A tyrosine, ringed by aliphatic side chains on a helix that lies beside a loop, marks the binding site on the START domain of the Arabidopsis thaliana homeobox-leucine zipper protein HDG11. All structures and binding outcomes described here are computed predictions, not measurements.

The target: SDMDKPIMTGIALTAMEELLRLLQTNEPLWTRTDGCRDILNLGSYENVFPRSSNRGKNQNFRVEASRSSGIVFMNAMALVDMFMDCVKWTELFPSIIAASKTLAVISSGMGGTHEGALHLLYEEMEVLSPLVATREFCELRYCQQTEQGSWIVVNVSYDLPQFVSHSQSYRFPSGCLIQDMPNGYSKVTWVEHIETEEKELVHELYREIIHRGIAFGADRWVTTLQRMCERFAS

The starting 83-residue minibinder: MSDREERELLRRVLYELFRAVELGFFPVDFILDVIRKALRELRRKSRDRRRSRDDRERDRREARIIAEYIEKFRELKKRIENA

Modelled complex:
Amino acid sequence: SDMDKPIMTGIALTAMEELLRLLQTNEPLWTRTDGCRDILNLGSYENVFPRSSNRGKNQNFRVEASRSSGIVFMNAMALVDMFMDCVKWTELFPSIIAASKTLAVISSGMGGTHEGALHLLYEEMEVLSPLVATREFCELRYCQQTEQGSWIVVNVSYDLPQFVSHSQSYRFPSGCLIQDMPNGYSKVTWVEHIETEEKELVHELYREIIHRGIAFGADRWVTTLQRMCERFAS
Amino acid sequence: MSDREERELLRRVLYELFRAVELGFFPVDFILDVIRKALRELRRKSRDRRRSRDDRERDRREARIIAEYIEKFRELKKRIENA
Repeated sequence: SDMDKPIMTGIALTAMEELLRLLQTNEPLWTRTDGCRDILNLGSYENVFPRSSNRGKNQNFRVEASRSSGIVFMNAMALVDMFMDCVKWTELFPSIIAASKTLAVISSGMGGTHEGALHLLYEEMEVLSPLVATREFCELRYCQQTEQGSWIVVNVSYDLPQFVSHSQSYRFPSGCLIQDMPNGYSKVTWVEHIETEEKELVHELYREIIHRGIAFGADRWVTTLQRMCERFAS
Repeated sequence: MSDREERELLRRVLYELFRAVELGFFPVDFILDVIRKALRELRRKSRDRRRSRDDRERDRREARIIAEYIEKFRELKKRIENA
């Protein structure tokens, strides 16, 4: 309803502030593992964001949080344009997004740009296997220019009373910072932060891949985006 | 589930992971780490005399399948590095 718009906007702005700190802070929030992967330090996270636990404690829930970055062969404005269009978004992430639907446009953004655009949407995420349950989210997506040539796109779960999900998943502020480079490409830094119900899994190998943060984690988002943008360029 | 059915499921899972890496959606090194861990675990279990002979033989058969795929993933990694 119209009464929900200020609430949604407040949630989106708070989520953007949290995500920006996660995207731009290294220690003590992130610990670098072997290679280029960053794993969230939950103790440090809770110190910076006390009260963000928010949801009732269930012993069957797990937190998955990761950060990754990469160079993408598309400029920041073009990426934002695609991210804020659910059809184009699905084309960029065909292995991750099983379904995406805009439920409402809360704000269209300013003057032919997407700055300040806020959408309410439904998404279903998958890993290319019918053996792994999909995850469903009702979420807010918000984007803003942080400085010239630099954009943030944040997603956060929004609690619709009538929304019933098989996955019992919650997406904490997740998304990316997109920074133009001189060569027309972008540096994309992605954070994925999800709490989800532990489900029976058909095979131990999928359990390992999910629990180690690759199946629904930031690495997969960045890698998929890189591959799809390269396909479009060739 | 029968032993044959378990091996068929394992091969299906490994094939799906191989295709995902081949399409560029999972990092090959991460998947290699996961399946190498699984191989080590199966080999350990196959030598545990507290377990039945049938269980240990099942573990050995599954270990051979994973070892086969480790070589396939190593070959895939070379192709990716040469591209």

The binder's first helix crosses that tyrosine, Tyr206, and target Leu131. Its second helix lies against target Glu208, Ile209 and Arg212, and the loop between them reaches target Ser95 and Ile214. Each trial makes swaps in the working design, the best binder so far.

What does R12L+V34S do, given that binder Arg12 rests on target Leu131 and binder Val34 on target Glu208, Ile209 and Arg212? The variant ranks far lower, and no reliable bound arrangement emerges. Serine may be too small and polar to replace valine, though the swaps are not separated.

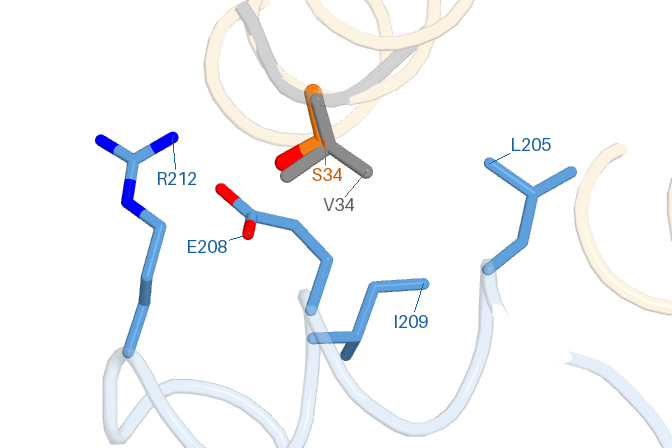
V34S is shown with the old side chain gray, the new one orange, and target Leu205, Glu208, Ile209 and Arg212 blue. Dashes in these pictures mark polar contacts in a single prediction; the text goes by what most predictions agree on, which may be fewer bonds.

How does L10Q+R12L fare, pairing that Arg12 swap with one at a leucine that grazes target His203 and Leu205? The modelled interface deteriorates. Binder Leu12 still meets target Leu131, while Gln10 brushes only target His203. The lost charge or the lost hydrophobic side chain could be responsible.

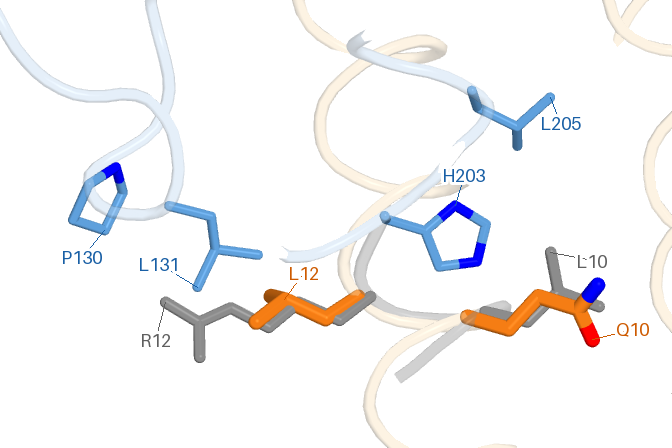
L10Q+R12L appears with target Pro130, Leu131, His203 and Leu205.

Binder Glu16 hydrogen-bonds to target Ser129 and Tyr206, so what follows from E16K? It is predicted to diminish binding sharply, and the binder cannot be placed with confidence. Lysine cannot accept hydrogen bonds as a carboxylate does, which probably explains the drop.

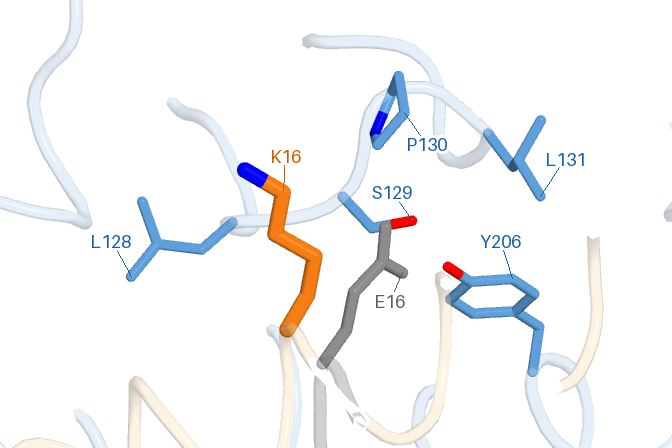
E16K is drawn with target Ser129, Leu131 and Tyr206.

What happens when A20L enlarges a first-helix alanine with no lasting target contact? The modelled interface improves, and the swap enters the working design. Binder Leu20 reaches target Leu128, plausibly burying more hydrophobic surface, and binder Phe25 gains contact with target Arg227.

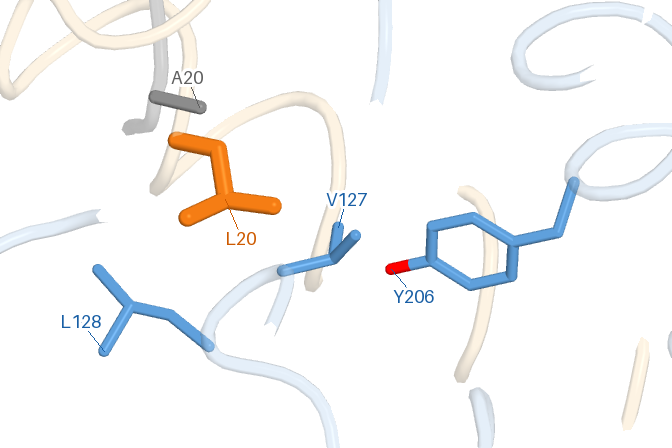
A20L is shown beside target Val127, Leu128 and Tyr206.

What of E16M+F26M, which replaces the hydrogen-bonding glutamate and a loop phenylalanine lying on target Val127 and Ile214? It ranks far lower. The binder shifts, setting Met16 against target Leu128 and Pro130 and Met26 against target Leu128 and Ile214, while binder Val13 and Leu17 lose contacts. Without its hydrogen bonds the first helix may slip, though either swap could contribute.

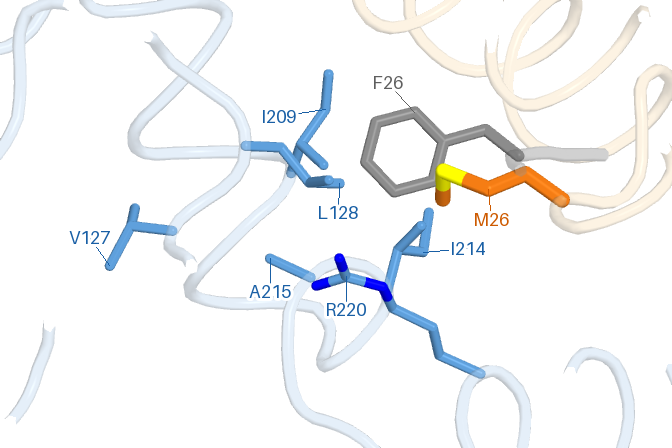
F26M appears among target Val127, Leu128, Ile214 and Arg220.

How does E16G compare, removing the side chain that links target Ser129 and Tyr206 and touches Leu131? The modelled interface deteriorates greatly. Glycine only skims target Tyr206, and binder Lys37 loses its salt bridge to target Glu208. Since glycine and lysine both fare badly, the carboxylate itself seems to matter.

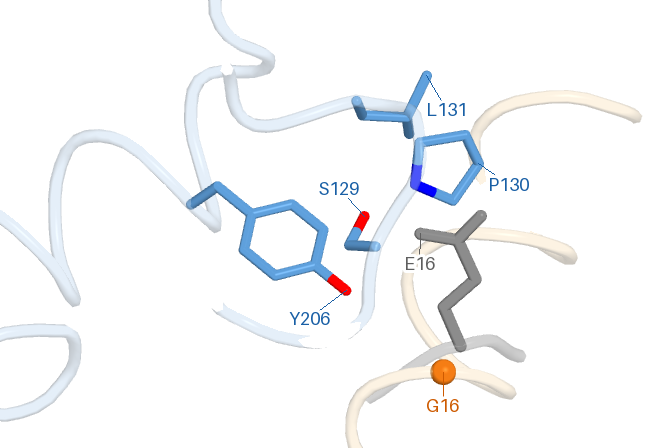
E16G is shown with target Ser129, Pro130, Leu131 and Tyr206.

What does L17M change, where binder Leu17 sits against target Tyr206 and Ile209? Predicted binding diminishes steeply. Methionine keeps only Ile209, and binder Ile31 loses its contact with that residue. The spot appears to need leucine's branched shape as well as its hydrophobicity.

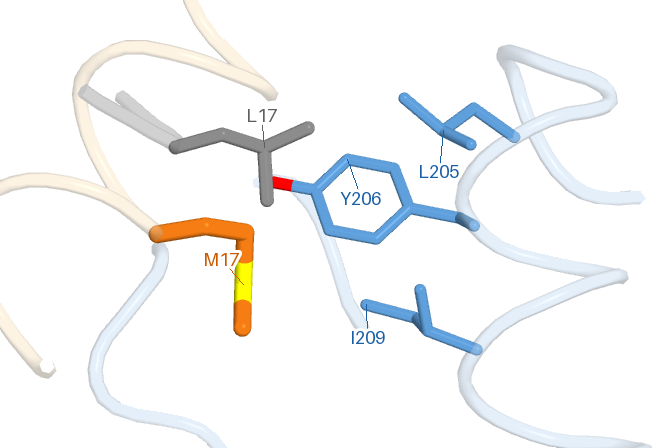
L17M is drawn against target Leu205, Tyr206 and Ile209.

How does F30D fare, putting an acid where a second-helix ring leans on target Ile214? It is predicted to boost binding and joins A20L in the working design. Binder Asp30 still touches Ile214 and forms a salt bridge with target Arg37, which presumably outweighs repulsion from nearby target Asp219.

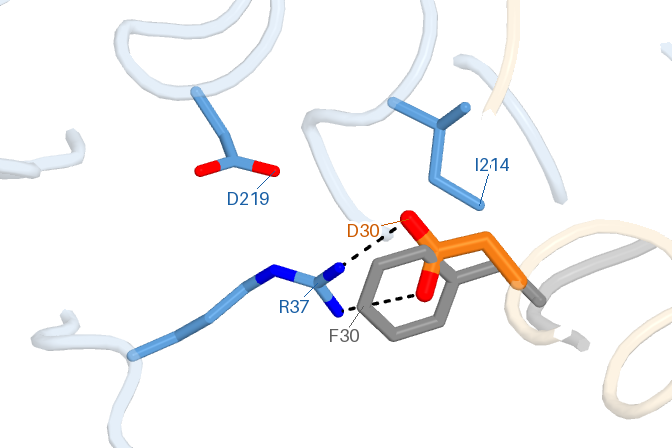
F30D appears with target Arg37, Ile214 and Asp219.

In the binder's loop, Phe25 contacts target Ser95, Leu128 and Arg227, and Phe26 contacts target Val127, Ile214, Ala215 and Arg220. Where does F25L+F26I rank? It ranks far lower. Leucine retains only target Ser95, and isoleucine only target Ile214, suggesting that the smaller pair leaves too much surface uncovered.

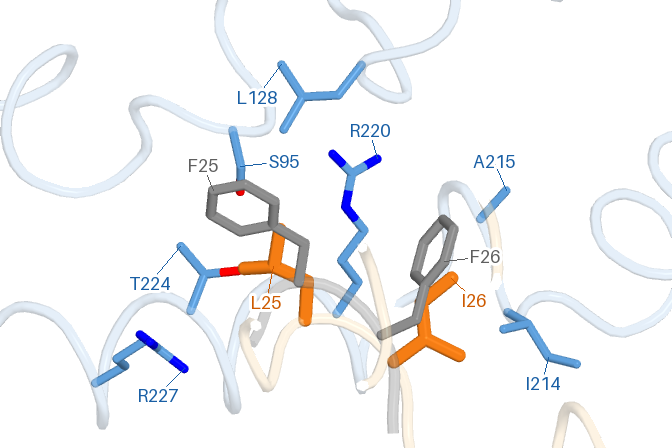
F25L+F26I is shown with target Ser95, Leu128, Ile214, Ala215, Arg220 and Arg227.

What comes of L17R+V34W, changing a residue on each binder helix where both touch target Ile209? The variant ranks much lower, with no dependable placement on the target. A buried charge at position 17 or crowding at 34 could each account for that.

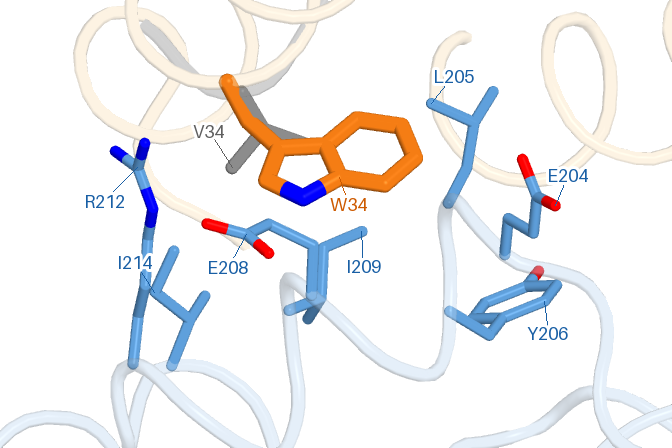
V34W, overlaid on the earlier design's pose, is drawn with target Leu205, Glu208, Ile209 and Arg212.

Does R58N matter, at a third-helix arginine with no persistent target contact? The ranking is essentially unchanged, and the working design stands. Asparagine makes no lasting contact either, as expected so far from the interface.

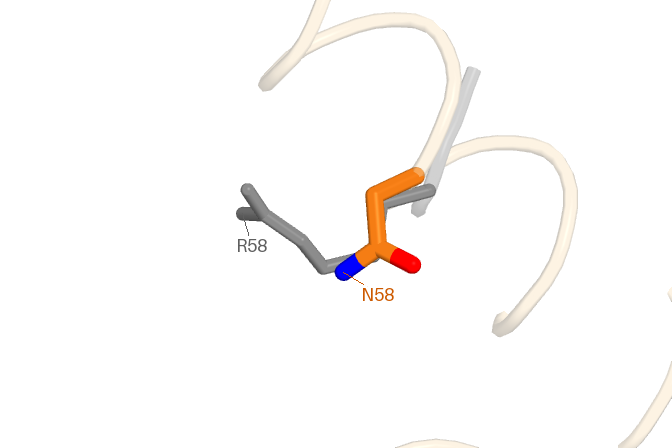
R58N is shown with no target residue near enough to draw.

What does F25D+I31Q do, replacing the ring on target Ser95, Leu128 and Arg227 and an isoleucine on target Ile209? Predicted binding holds about level, so neither swap is kept. Binder Asp25 hydrogen-bonds to target Ser95 and pairs with target Arg220, but Gln31 hardly reaches Ile209, and binder Ile35 leaves target Leu205. Polar gains may offset packing losses.

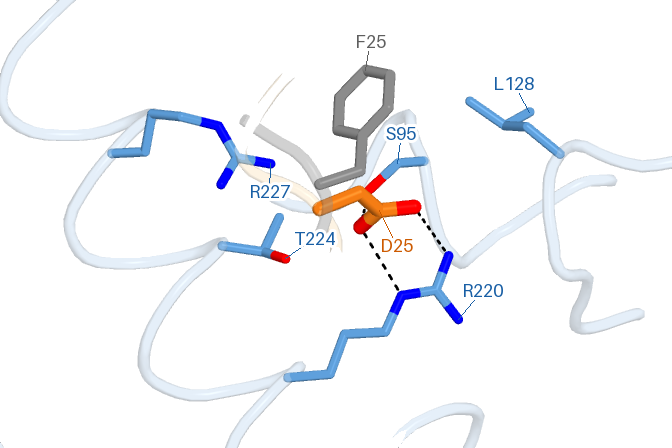
F25D appears with target Ser95, Leu128, Arg220 and Arg227.

And how does F25L fare alone, exchanging that same ring for leucine? It ranks about the same and is set aside. Leucine keeps target Ser95 and Leu128 but not Arg227, and binder Leu20 loses Leu128. This suggests that the drop with F25L+F26I comes from changing Phe26, alone or in combination.

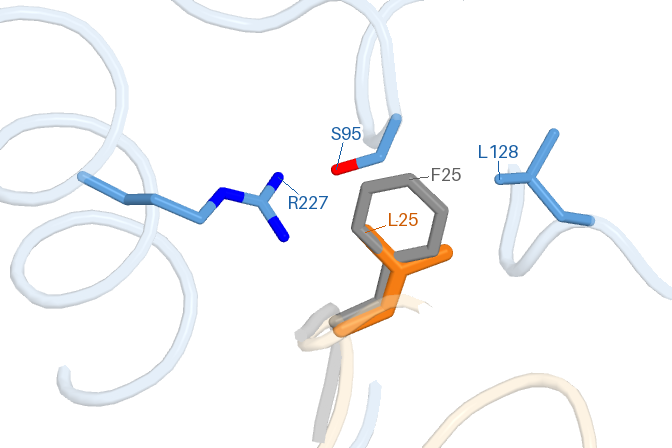
F25L is drawn beside target Ser95, Leu128 and Arg227.

What about Y15E+F25D, which replaces the ring near target Ser95 and a first-helix tyrosine with no stable target contact? The modelled interface improves, and both swaps are carried forward. Binder Asp25 again bonds to target Ser95 and Arg220, now with binder Ile31 intact, and binder Phe26 gains target Ile209. Glu15 stays off the target but might help through overall charge, so neither swap earns sole credit.

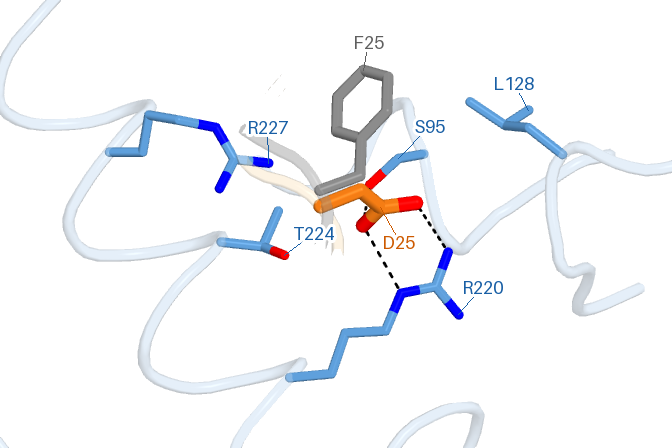
F25D is shown among target Ser95, Arg220, Thr224 and Arg227.

Binder Leu9 touches target Leu131 and His203, and binder Asp25 engages target Ser95 and Arg220. What results from L9K+D25L? The pair is predicted to diminish binding. Lysine keeps only His203, while leucine trades both polar interactions for contact with target Leu128. Binder Arg12 also loses target Leu131, so the cost may be shared between the two sites.

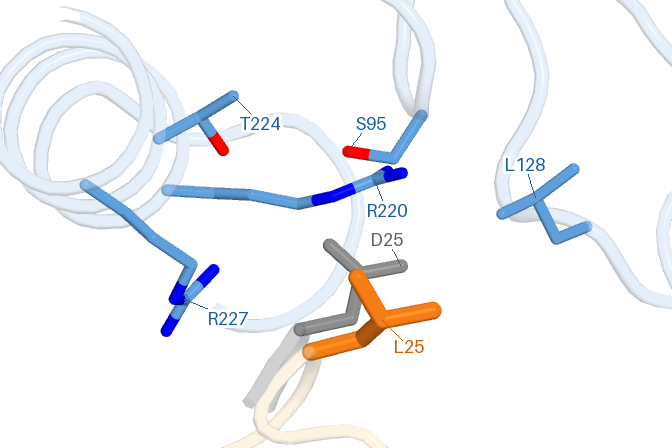
D25L appears with target Ser95, Leu128 and Arg220.

How does A38K fare, lengthening a second-helix alanine that just reaches target Leu205? Its rank hardly moves, and alanine stays. Lysine lies along target Glu204 and Leu205 and forms a salt bridge with the former, while binder Lys37 stops packing against target Glu208. An exposed ion pair may add little in competition with water.

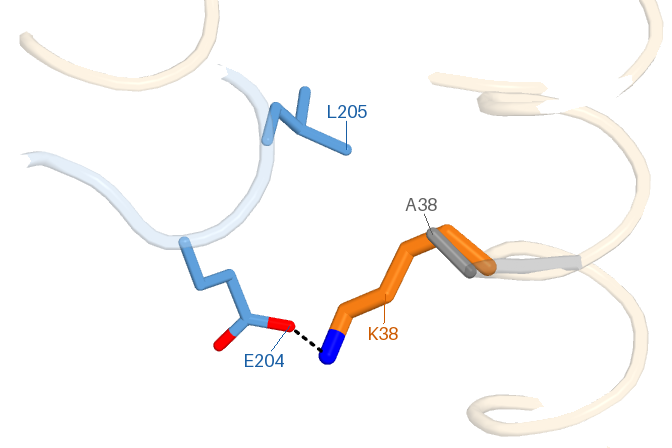
A38K is drawn with target Glu204 and Leu205.

What is the effect of D33W, where the binder's aspartate lightly brushes target Arg212? Predicted binding is much the same, and the swap is not adopted. Tryptophan settles on Arg212 as binder Val34 loses it, so one contact may simply replace another.

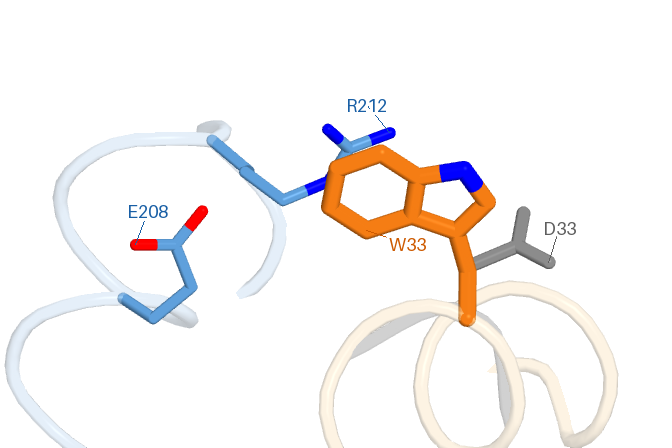
D33W is shown near target Glu208 and Arg212.

What does V34F do, enlarging the valine that sits among target Glu208, Ile209 and Arg212? The modelled interface deteriorates severely. Phenylalanine keeps those partners and adds target Leu205, but binder Ile35 and Lys37 lose their packing on Leu205 and Glu208, respectively. The ring probably props its neighbors away from the target.

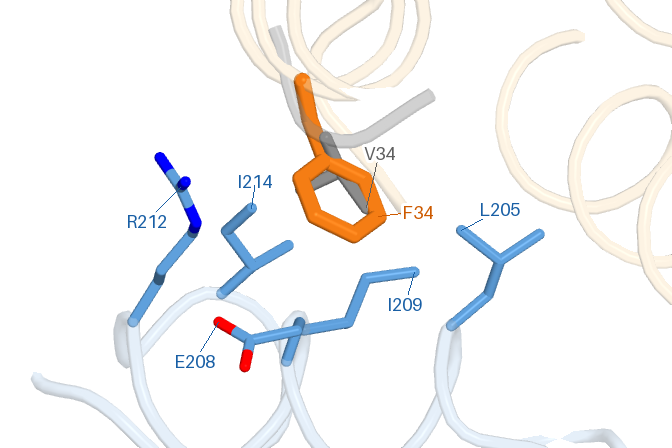
V34F appears with target Leu205, Glu208, Ile209 and Arg212.

The best design overall carries Y15E+A20L+F25D+F30D, ranks far higher than the start, and has a confidently predicted interface: MSDREERELLRRVLEELFRLVELGDFPVDDILDVIRKALRELRRKSRDRRRSRDDRERDRREARIIAEYIEKFRELKKRIENA

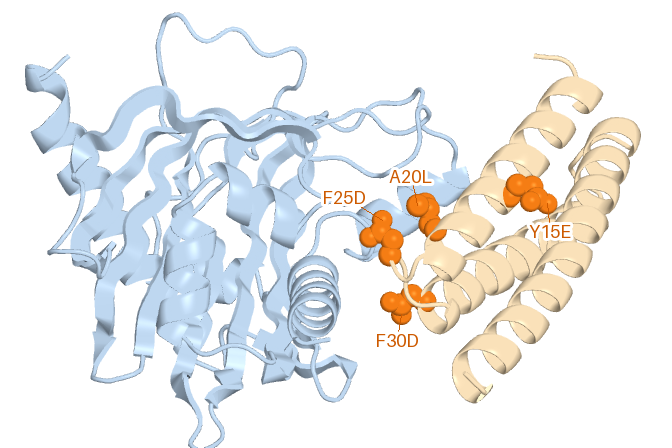
The whole final complex shows the target in pale blue and the binder in pale orange, with side chains that differ from the start as orange spheres.

The predictions favor a closely fitted hydrophobic center with well-placed acids around it. On the binder's first helix, they favor Glu16 hydrogen-bonding to target Ser129 and Tyr206, Leu17 against target Tyr206 and Ile209, and Leu20 reaching target Leu128. Binder Leu9, Val13, Leu14, Ile31 and Ile35 extend the nonpolar face, with a compact valine at 34 and, probably, an aromatic ring at 26. Aspartate at binder position 30 suits target Arg37, and aspartate at 25, favored together with Glu15, complements target Ser95 and Arg220.

The predictions disfavor removing or reversing the charge at binder position 16, replacing Leu17 even with methionine, and putting a large ring at 34. Extra contacts from binder positions 33 and 38 bring no clear predicted gain.